# Ranking minibinder variants against a ToxN/AbiQ family toxin

The starting design is an 86-residue minibinder that rests its first and third helices on a largely loop-built surface of its target, a ToxN/AbiQ family toxin from a type III toxin-antitoxin system of Eubacteriales. Every structure and every effect on binding described here comes from computation rather than experiment.

Target sequence: MKLVKISNKFFNDCKKNNIHKELMFNEDGRPSVLIVRLKYKGNFHKFVVPLRSNISPTTPKNQYMSLPPNSKTKPHHSHGIHYIKIFPITDKYVQSYLISDPFDLMVKNIIDNNESEIIQACQDYLFECENGNKHFMTPDIDGIIKMLDMLDENKDTN

Starting design: NDVNDLPPEEAEAFIKEIKEDQIEKMKKYMKSVGVDSPEKIEYLKRELNKFYNEYKEGKIKASESLEKMEDIVFDLYADIQAELAQ

Modelled complex:
Amino acid sequence: MKLVKISNKFFNDCKKNNIHKELMFNEDGRPSVLIVRLKYKGNFHKFVVPLRSNISPTTPKNQYMSLPPNSKTKPHHSHGIHYIKIFPITDKYVQSYLISDPFDLMVKNIIDNNESEIIQACQDYLFECENGNKHFMTPDIDGIIKMLDMLDENKDTN
Amino acid sequence: NDVNDLPPEEAEAFIKEIKEDQIEKMKKYMKSVGVDSPEKIEYLKRELNKFYNEYKEGKIKASESLEKMEDIVFDLYADIQAELAQ
Repeated sequence: MKLVKISNKFFNDCKKNNIHKELMFNEDGRPSVLIVRLKYKGNFHKFVVPLRSNISPTTPKNQYMSLPPNSKTKPHHSHGIHYIKIFPITDKYVQSYLISDPFDLMVKNIIDNNESEIIQACQDYLFECENGNKHFMTPDIDGIIKMLDMLDENKDTN
Repeated sequence: NDVNDLPPEEAEAFIKEIKEDQIEKMKKYMKSVGVDSPEKIEYLKRELNKFYNEYKEGKIKASESLEKMEDIVFDLYADIQAELAQ
């Protein structure tokens, strides 16, 4: 599991397929957690979960993992990994996230130390999505998988 | 080809489309859980229009406007879920 960035090409491809409206639009610099193997509808895929700066205090605690506040985090809000923003990806859209300061290193260490909890939370939420309980703010997982398959890429589950 | 690279007219139209889609999705969600609150919808419209106008006024980038809009929709969703749990 590691911090990554998502290339602009991914968002552009999703926009061409009209599956982009629930994706978090960010010009650059937004980190995401890459999880190399999660099960969805009987198959394994790579998934990413973006970090959010302003998770509401009324958000159910099982929907996110808190991180130390960043410069954008409002009072009483949480910086964190918001599991319901999960979406599938392939390696061609993944870019390295540069660990450039002590805050980034602290975030990376928290993620590394909580890998099992993050994986289980994401896997649990994907099972809810399979059962028709997807939140309306969650990206179109089925549409994105279909797009990734149609782009005639080699299947890459590793 | 991200939203910040679009020509101004295209970016403005795109942000407006996303704003209207978010309002419609929240209305559908509220109906689906039995919440009828014109006040919540008017709050949502007011806040999303605020960030749309801040983009048009050059105060924030297109991506920032969309992120702030999404934050409002999530905040309202979380508040509704908390009220339903009571």

In the binder's first helix, Phe14 lies against target Lys15, His20 and Phe25. In its third, Glu67, Glu70 and Asp71 form salt bridges with basic target residues. Both helices touch target Phe136. Each candidate carries one binder mutation and is compared with the reference, the best design so far.

## 1. Ala78Leu

Is binding to the target enhanced by the Ala78Leu variant?

Prediction: No, diminished. Leucine touches target Thr58 and Thr59 from the third helix, as alanine does, but binder Asp79 loses its hydrogen bond to Thr58. The extra bulk may disturb a close fit against this loop.

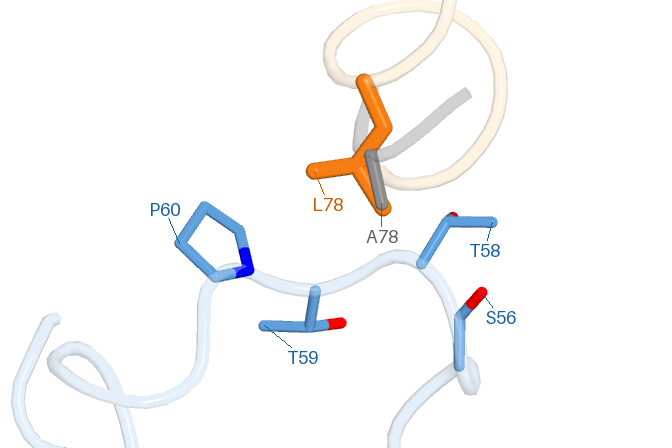
Ala78Leu is shown with the old side chain in gray, the new one in orange, and target Ser56, Thr58, Thr59 and Pro60 in blue. Here and below, any dashes link polar atoms that lie close in one sampled model; the text goes by what most predictions agree on, which may be fewer bonds.

## 2. Asp2Phe

Will the target be bound less tightly after Asp2Phe?

Prediction: No, more tightly. Aspartate in the binder's opening loop only grazes the target. Phenylalanine settles against target Phe11, Asn12, Lys15 and Phe25, with backbone hydrogen bonds to Asn8, Asn26 and Glu27, and binder Asn1 and Val3 also gain contacts. Replacing a negative charge near target Glu27 with a nonpolar group plausibly helps. This candidate becomes the reference.

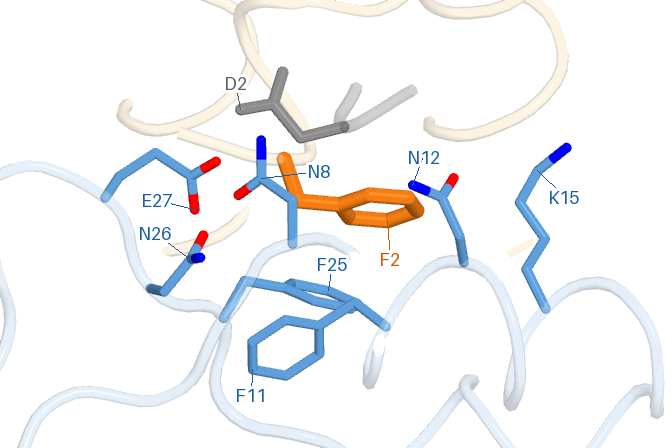
Asp2Phe is shown with target residues including Phe11, Asn12, Lys15, Phe25 and Glu27.

## 3. Phe74Leu

Claim: the Phe74Leu variant is a better binder than the reference. Agree or disagree?

Prediction: Agree, it binds better. This third-helix position keeps target Arg52 and Met137 but gives up His82, Ile84, Lys85 and His135, while binder Ala78 picks up target Thr59. Lost contacts do not explain a gain, though a smaller side chain may let the helix sit more comfortably. The mutation is carried forward.

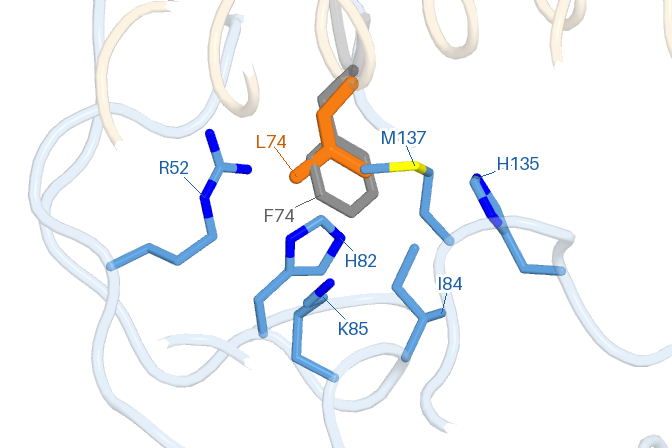
Phe74Leu is shown with target Arg52, His82, Ile84, Lys85, His135 and Met137.

## 4. Glu12Lys

If you tried Glu12Lys in the binder, what outcome for binding would you anticipate?

Prediction: Essentially no change. Neither side chain makes lasting contact with the target from this first-helix position, which probably explains why reversing the charge matters so little.

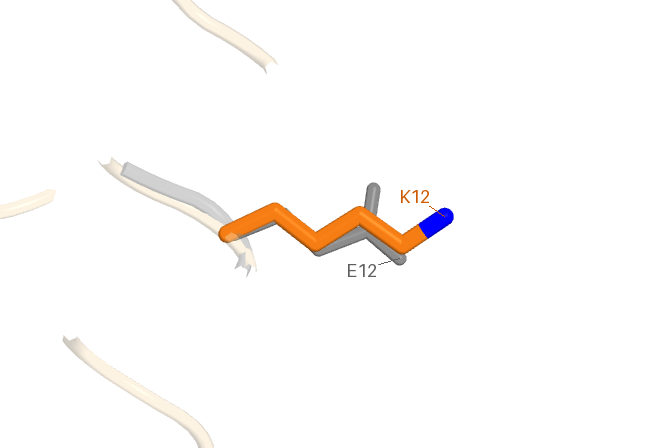
Glu12Lys is shown with no target residue close enough to draw.

## 5. Asp71Tyr

Does Asp71Tyr enhance binding to the target?

Prediction: No, binding is greatly diminished. The third helix trades its salt bridge with target Arg52 for packing against Asn54. Binder Glu67 also loses its salt bridge to target Lys72, and the opening loop loses hydrogen bonds to target Asn8 and Asn26. A neutral ring appears to be a poor substitute for a carboxylate facing arginine.

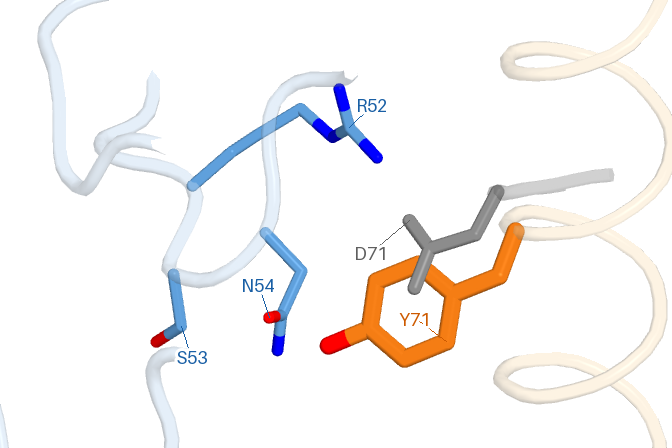
Asp71Tyr is shown with target Arg52, Ser53 and Asn54.

## 6. Met26Glu

Will the target be held less tightly after Met26Glu?

Prediction: No, about equally tightly. Methionine in the first helix leans on target Phe136, whereas glutamate finds no steady partner. Binder Gln22 gains contact with target Met137 and may compensate. The reference stands.

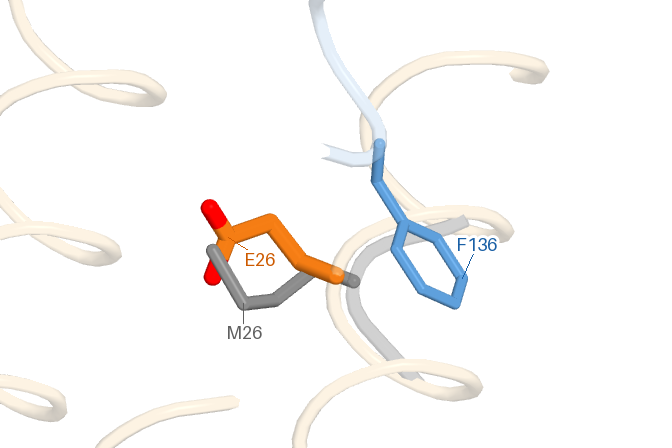
Met26Glu is shown with target Phe136.

## 7. Asp71Gln

Claim: the Asp71Gln variant binds better than the reference. Agree or disagree?

Prediction: Disagree; it binds far worse. Glutamine hydrogen-bonds to target Arg52 and the backbone of Asn54, but the salt bridge is gone. Packing shifts elsewhere, and the opening loop again loses hydrogen bonds to target Asn8 and Asn26. Since two quite different neutral replacements fare badly, aspartate's charge, perhaps with its short reach, seems to be what counts.

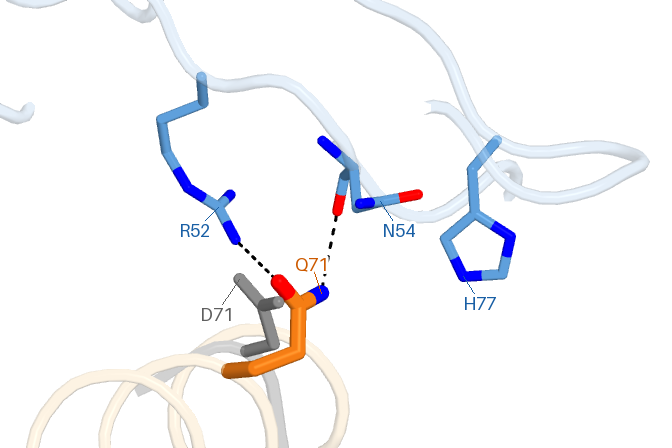
Asp71Gln is shown with target Arg52, Asn54 and His77.

## 8. Gln81Arg

What would you expect Gln81Arg to do to binding?

Prediction: Essentially nothing. Glutamine, late in the third helix, hydrogen-bonds to target Gln63, while arginine only brushes Pro60 and Gln63. That bond appears dispensable, or is offset by new first-helix packing against target Glu22 and Met137.

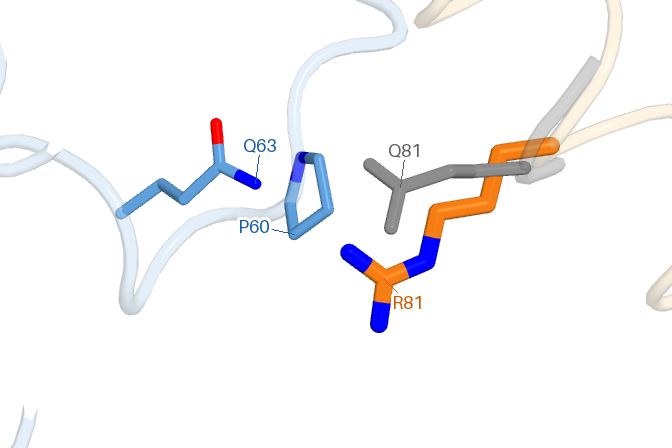
Gln81Arg is shown with target Pro60 and Gln63.

## 9. Tyr77Ala

Is binding to the target enhanced by the Tyr77Ala variant?

Prediction: Yes, enhanced. Tyrosine in the third helix lies against target His135 and Phe136, and alanine retains only Phe136. Binder Lys25 meanwhile gains packing against target Glu22. Removing the ring may relieve crowding, although the contacts alone do not establish this. This candidate becomes the reference.

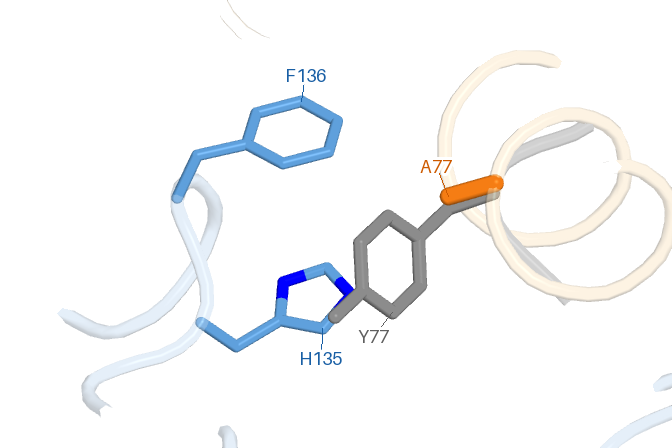
Tyr77Ala is shown with target His135 and Phe136.

## 10. Glu17Gln

Will the target be bound less tightly after Glu17Gln?

Prediction: No, about as tightly. This first-helix position loses both its packing and its salt bridge with target Lys21. Ion pairs exposed to water often contribute little, which may be the case here.

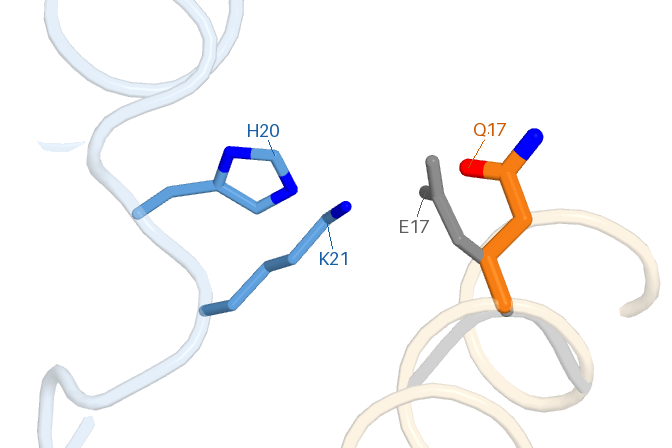
Glu17Gln is shown with target His20 and Lys21.

## 11. Asn1Leu

Claim: Asn1Leu makes a better binder than the reference. Agree or disagree?

Prediction: Disagree; it is about equal. Leucine rests on target Glu27 and Asp28 but lacks asparagine's hydrogen bonds to Asn8 and Asp28. Binder Phe2, Val3 and Asp5 also shed contacts, suggesting that the loop's exact arrangement is not critical.

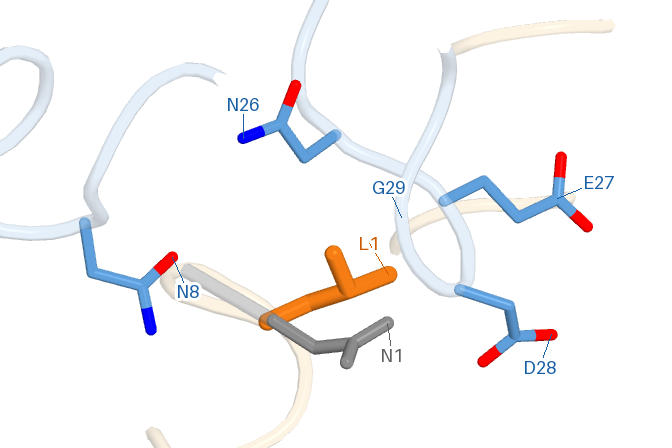
Asn1Leu is shown with target residues including Asn8, Glu27 and Asp28.

## 12. Leu74Ile

If you tried Leu74Ile, what outcome for binding would you anticipate?

Prediction: Essentially no change. Both isomers touch target Arg52 and Met137, so a medium-sized aliphatic side chain seems to serve wherever it branches. Leucine stays.

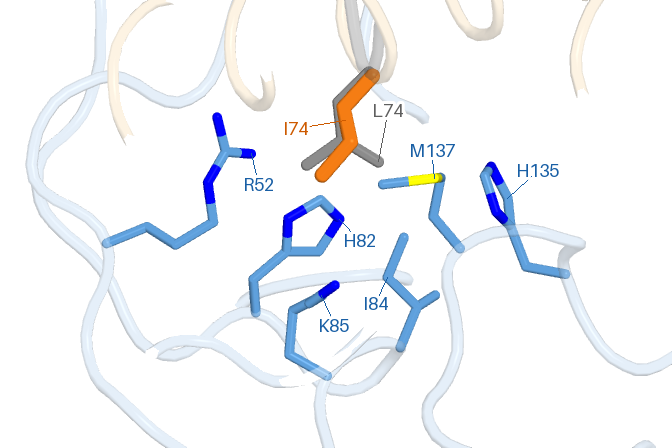
Leu74Ile is shown with target residues including Arg52 and Met137.

## 13. Phe2Ile

Does Phe2Ile enhance binding to the target?

Prediction: No, binding is essentially unaltered. Isoleucine keeps only the contact with target Asn12, and binder Asn1 and Asp5 lose hydrogen bonds to target Asn8. The earlier gain at this position may therefore owe more to replacing aspartate than to phenylalanine's particular contacts.

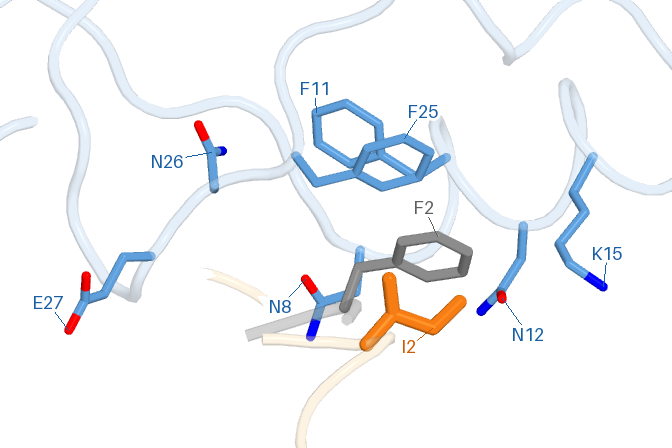
Phe2Ile is shown with target residues including Asn8, Phe11, Asn12 and Phe25.

## 14. Asn1Glu

Will the target be held less tightly after Asn1Glu?

Prediction: No, about equally tightly. Glutamate preserves the contact with target Glu27 and the hydrogen bond to the Asp28 backbone, but loses the bond to Asn8. Its charge sits near that of Asp28 at little apparent cost, perhaps because a chain end can adjust.

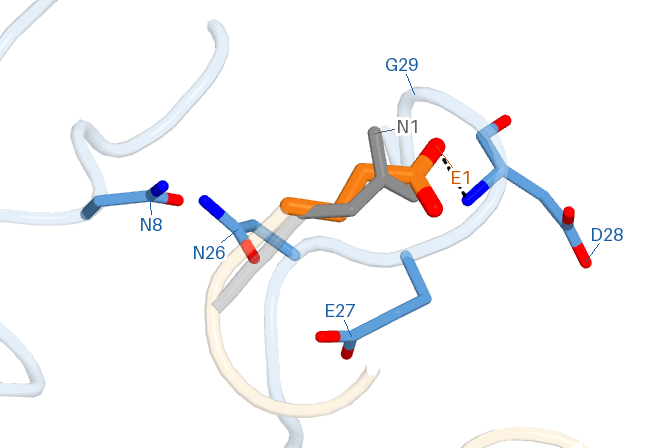
Asn1Glu is shown with target residues including Asn8, Glu27 and Asp28.

## 15. Ser63His

Claim: the Ser63His variant is a better binder than the reference. Agree or disagree?

Prediction: Disagree; the two are about level. Histidine in the third helix keeps serine's contact with target Glu27 and adds packing and a hydrogen bond with Asp28. Binder Lys61 loses its salt bridge to that same aspartate, so the changes may cancel.

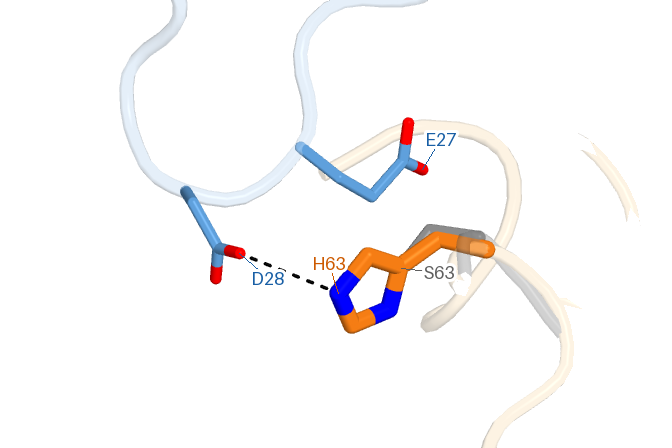
Ser63His is shown with target Glu27 and Asp28.

## 16. Phe2Tyr

What outcome for binding would you anticipate from Phe2Tyr?

Prediction: Essentially no change. Tyrosine preserves the backbone hydrogen bonds and most of the packing, exchanging target Lys15 for Asn8. The added hydroxyl seems tolerated without offering an advantage.

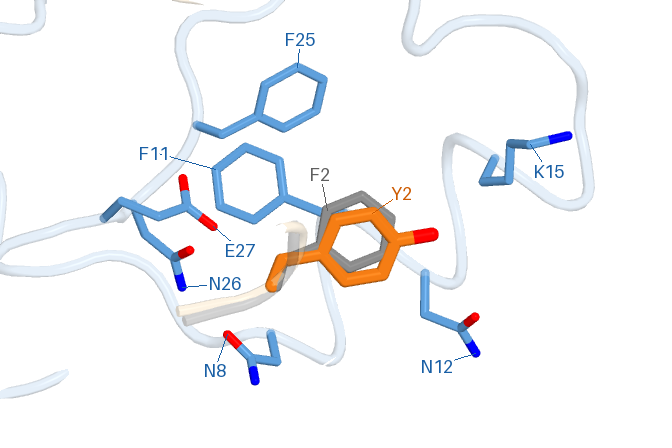
Phe2Tyr is shown with target residues including Asn8, Phe11, Asn12, Lys15 and Phe25.

## 17. Gln81Glu

Is binding to the target enhanced by the Gln81Glu variant?

Prediction: No, essentially unaltered. In the current reference, glutamine only skims target Pro60 and Gln63, whereas glutamate hydrogen-bonds to Gln63 and His135. Binder Phe2 gains contact with target Asn8, but binder Lys61 loses its salt bridge to target Asp28, possibly offsetting these additions.

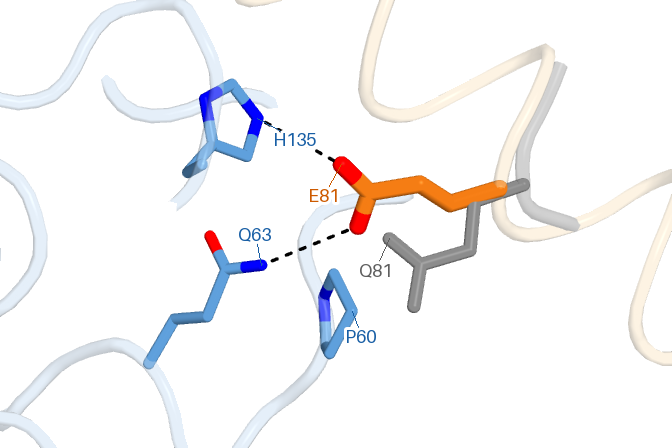
Gln81Glu is shown with target Pro60, Gln63 and His135.

## What does this target want from a binder?

The best design combines Asp2Phe, Phe74Leu and Tyr77Ala. It is predicted to bind far better than the start, and its interface is modelled with confidence.

Final design: NFVNDLPPEEAEAFIKEIKEDQIEKMKKYMKSVGVDSPEKIEYLKRELNKFYNEYKEGKIKASESLEKMEDIVLDLAADIQAELAQ

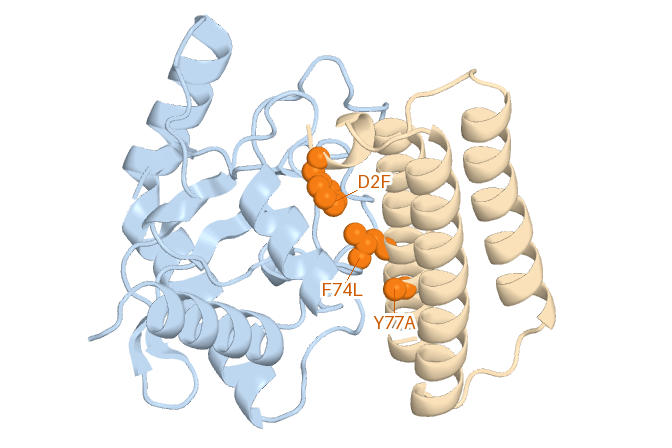
The final complex is shown with the target in pale blue, the binder in pale orange, and side chains that differ from the start as orange spheres.

The predictions most strongly favor keeping binder Asp71 opposite target Arg52. Further along that helix, they favor modest nonpolar side chains: leucine or isoleucine at 74, and alanine at 77 and 78. At binder position 2, phenylalanine is preferred to aspartate, with tyrosine and isoleucine doing about as well as phenylalanine. Binder Phe14, Tyr29, Leu66 and Val73 supply further packing, and Glu67 and Glu70 further salt bridges, though no candidate mutates them.

Binder positions 1, 12, 17, 26, 63 and 81 tolerate the substitutions tried, so a contact gained or lost need not change computed binding. The predictions argue against neutral replacements at 71, aspartate at 2, and the bulk of phenylalanine at 74, tyrosine at 77 or leucine at 78.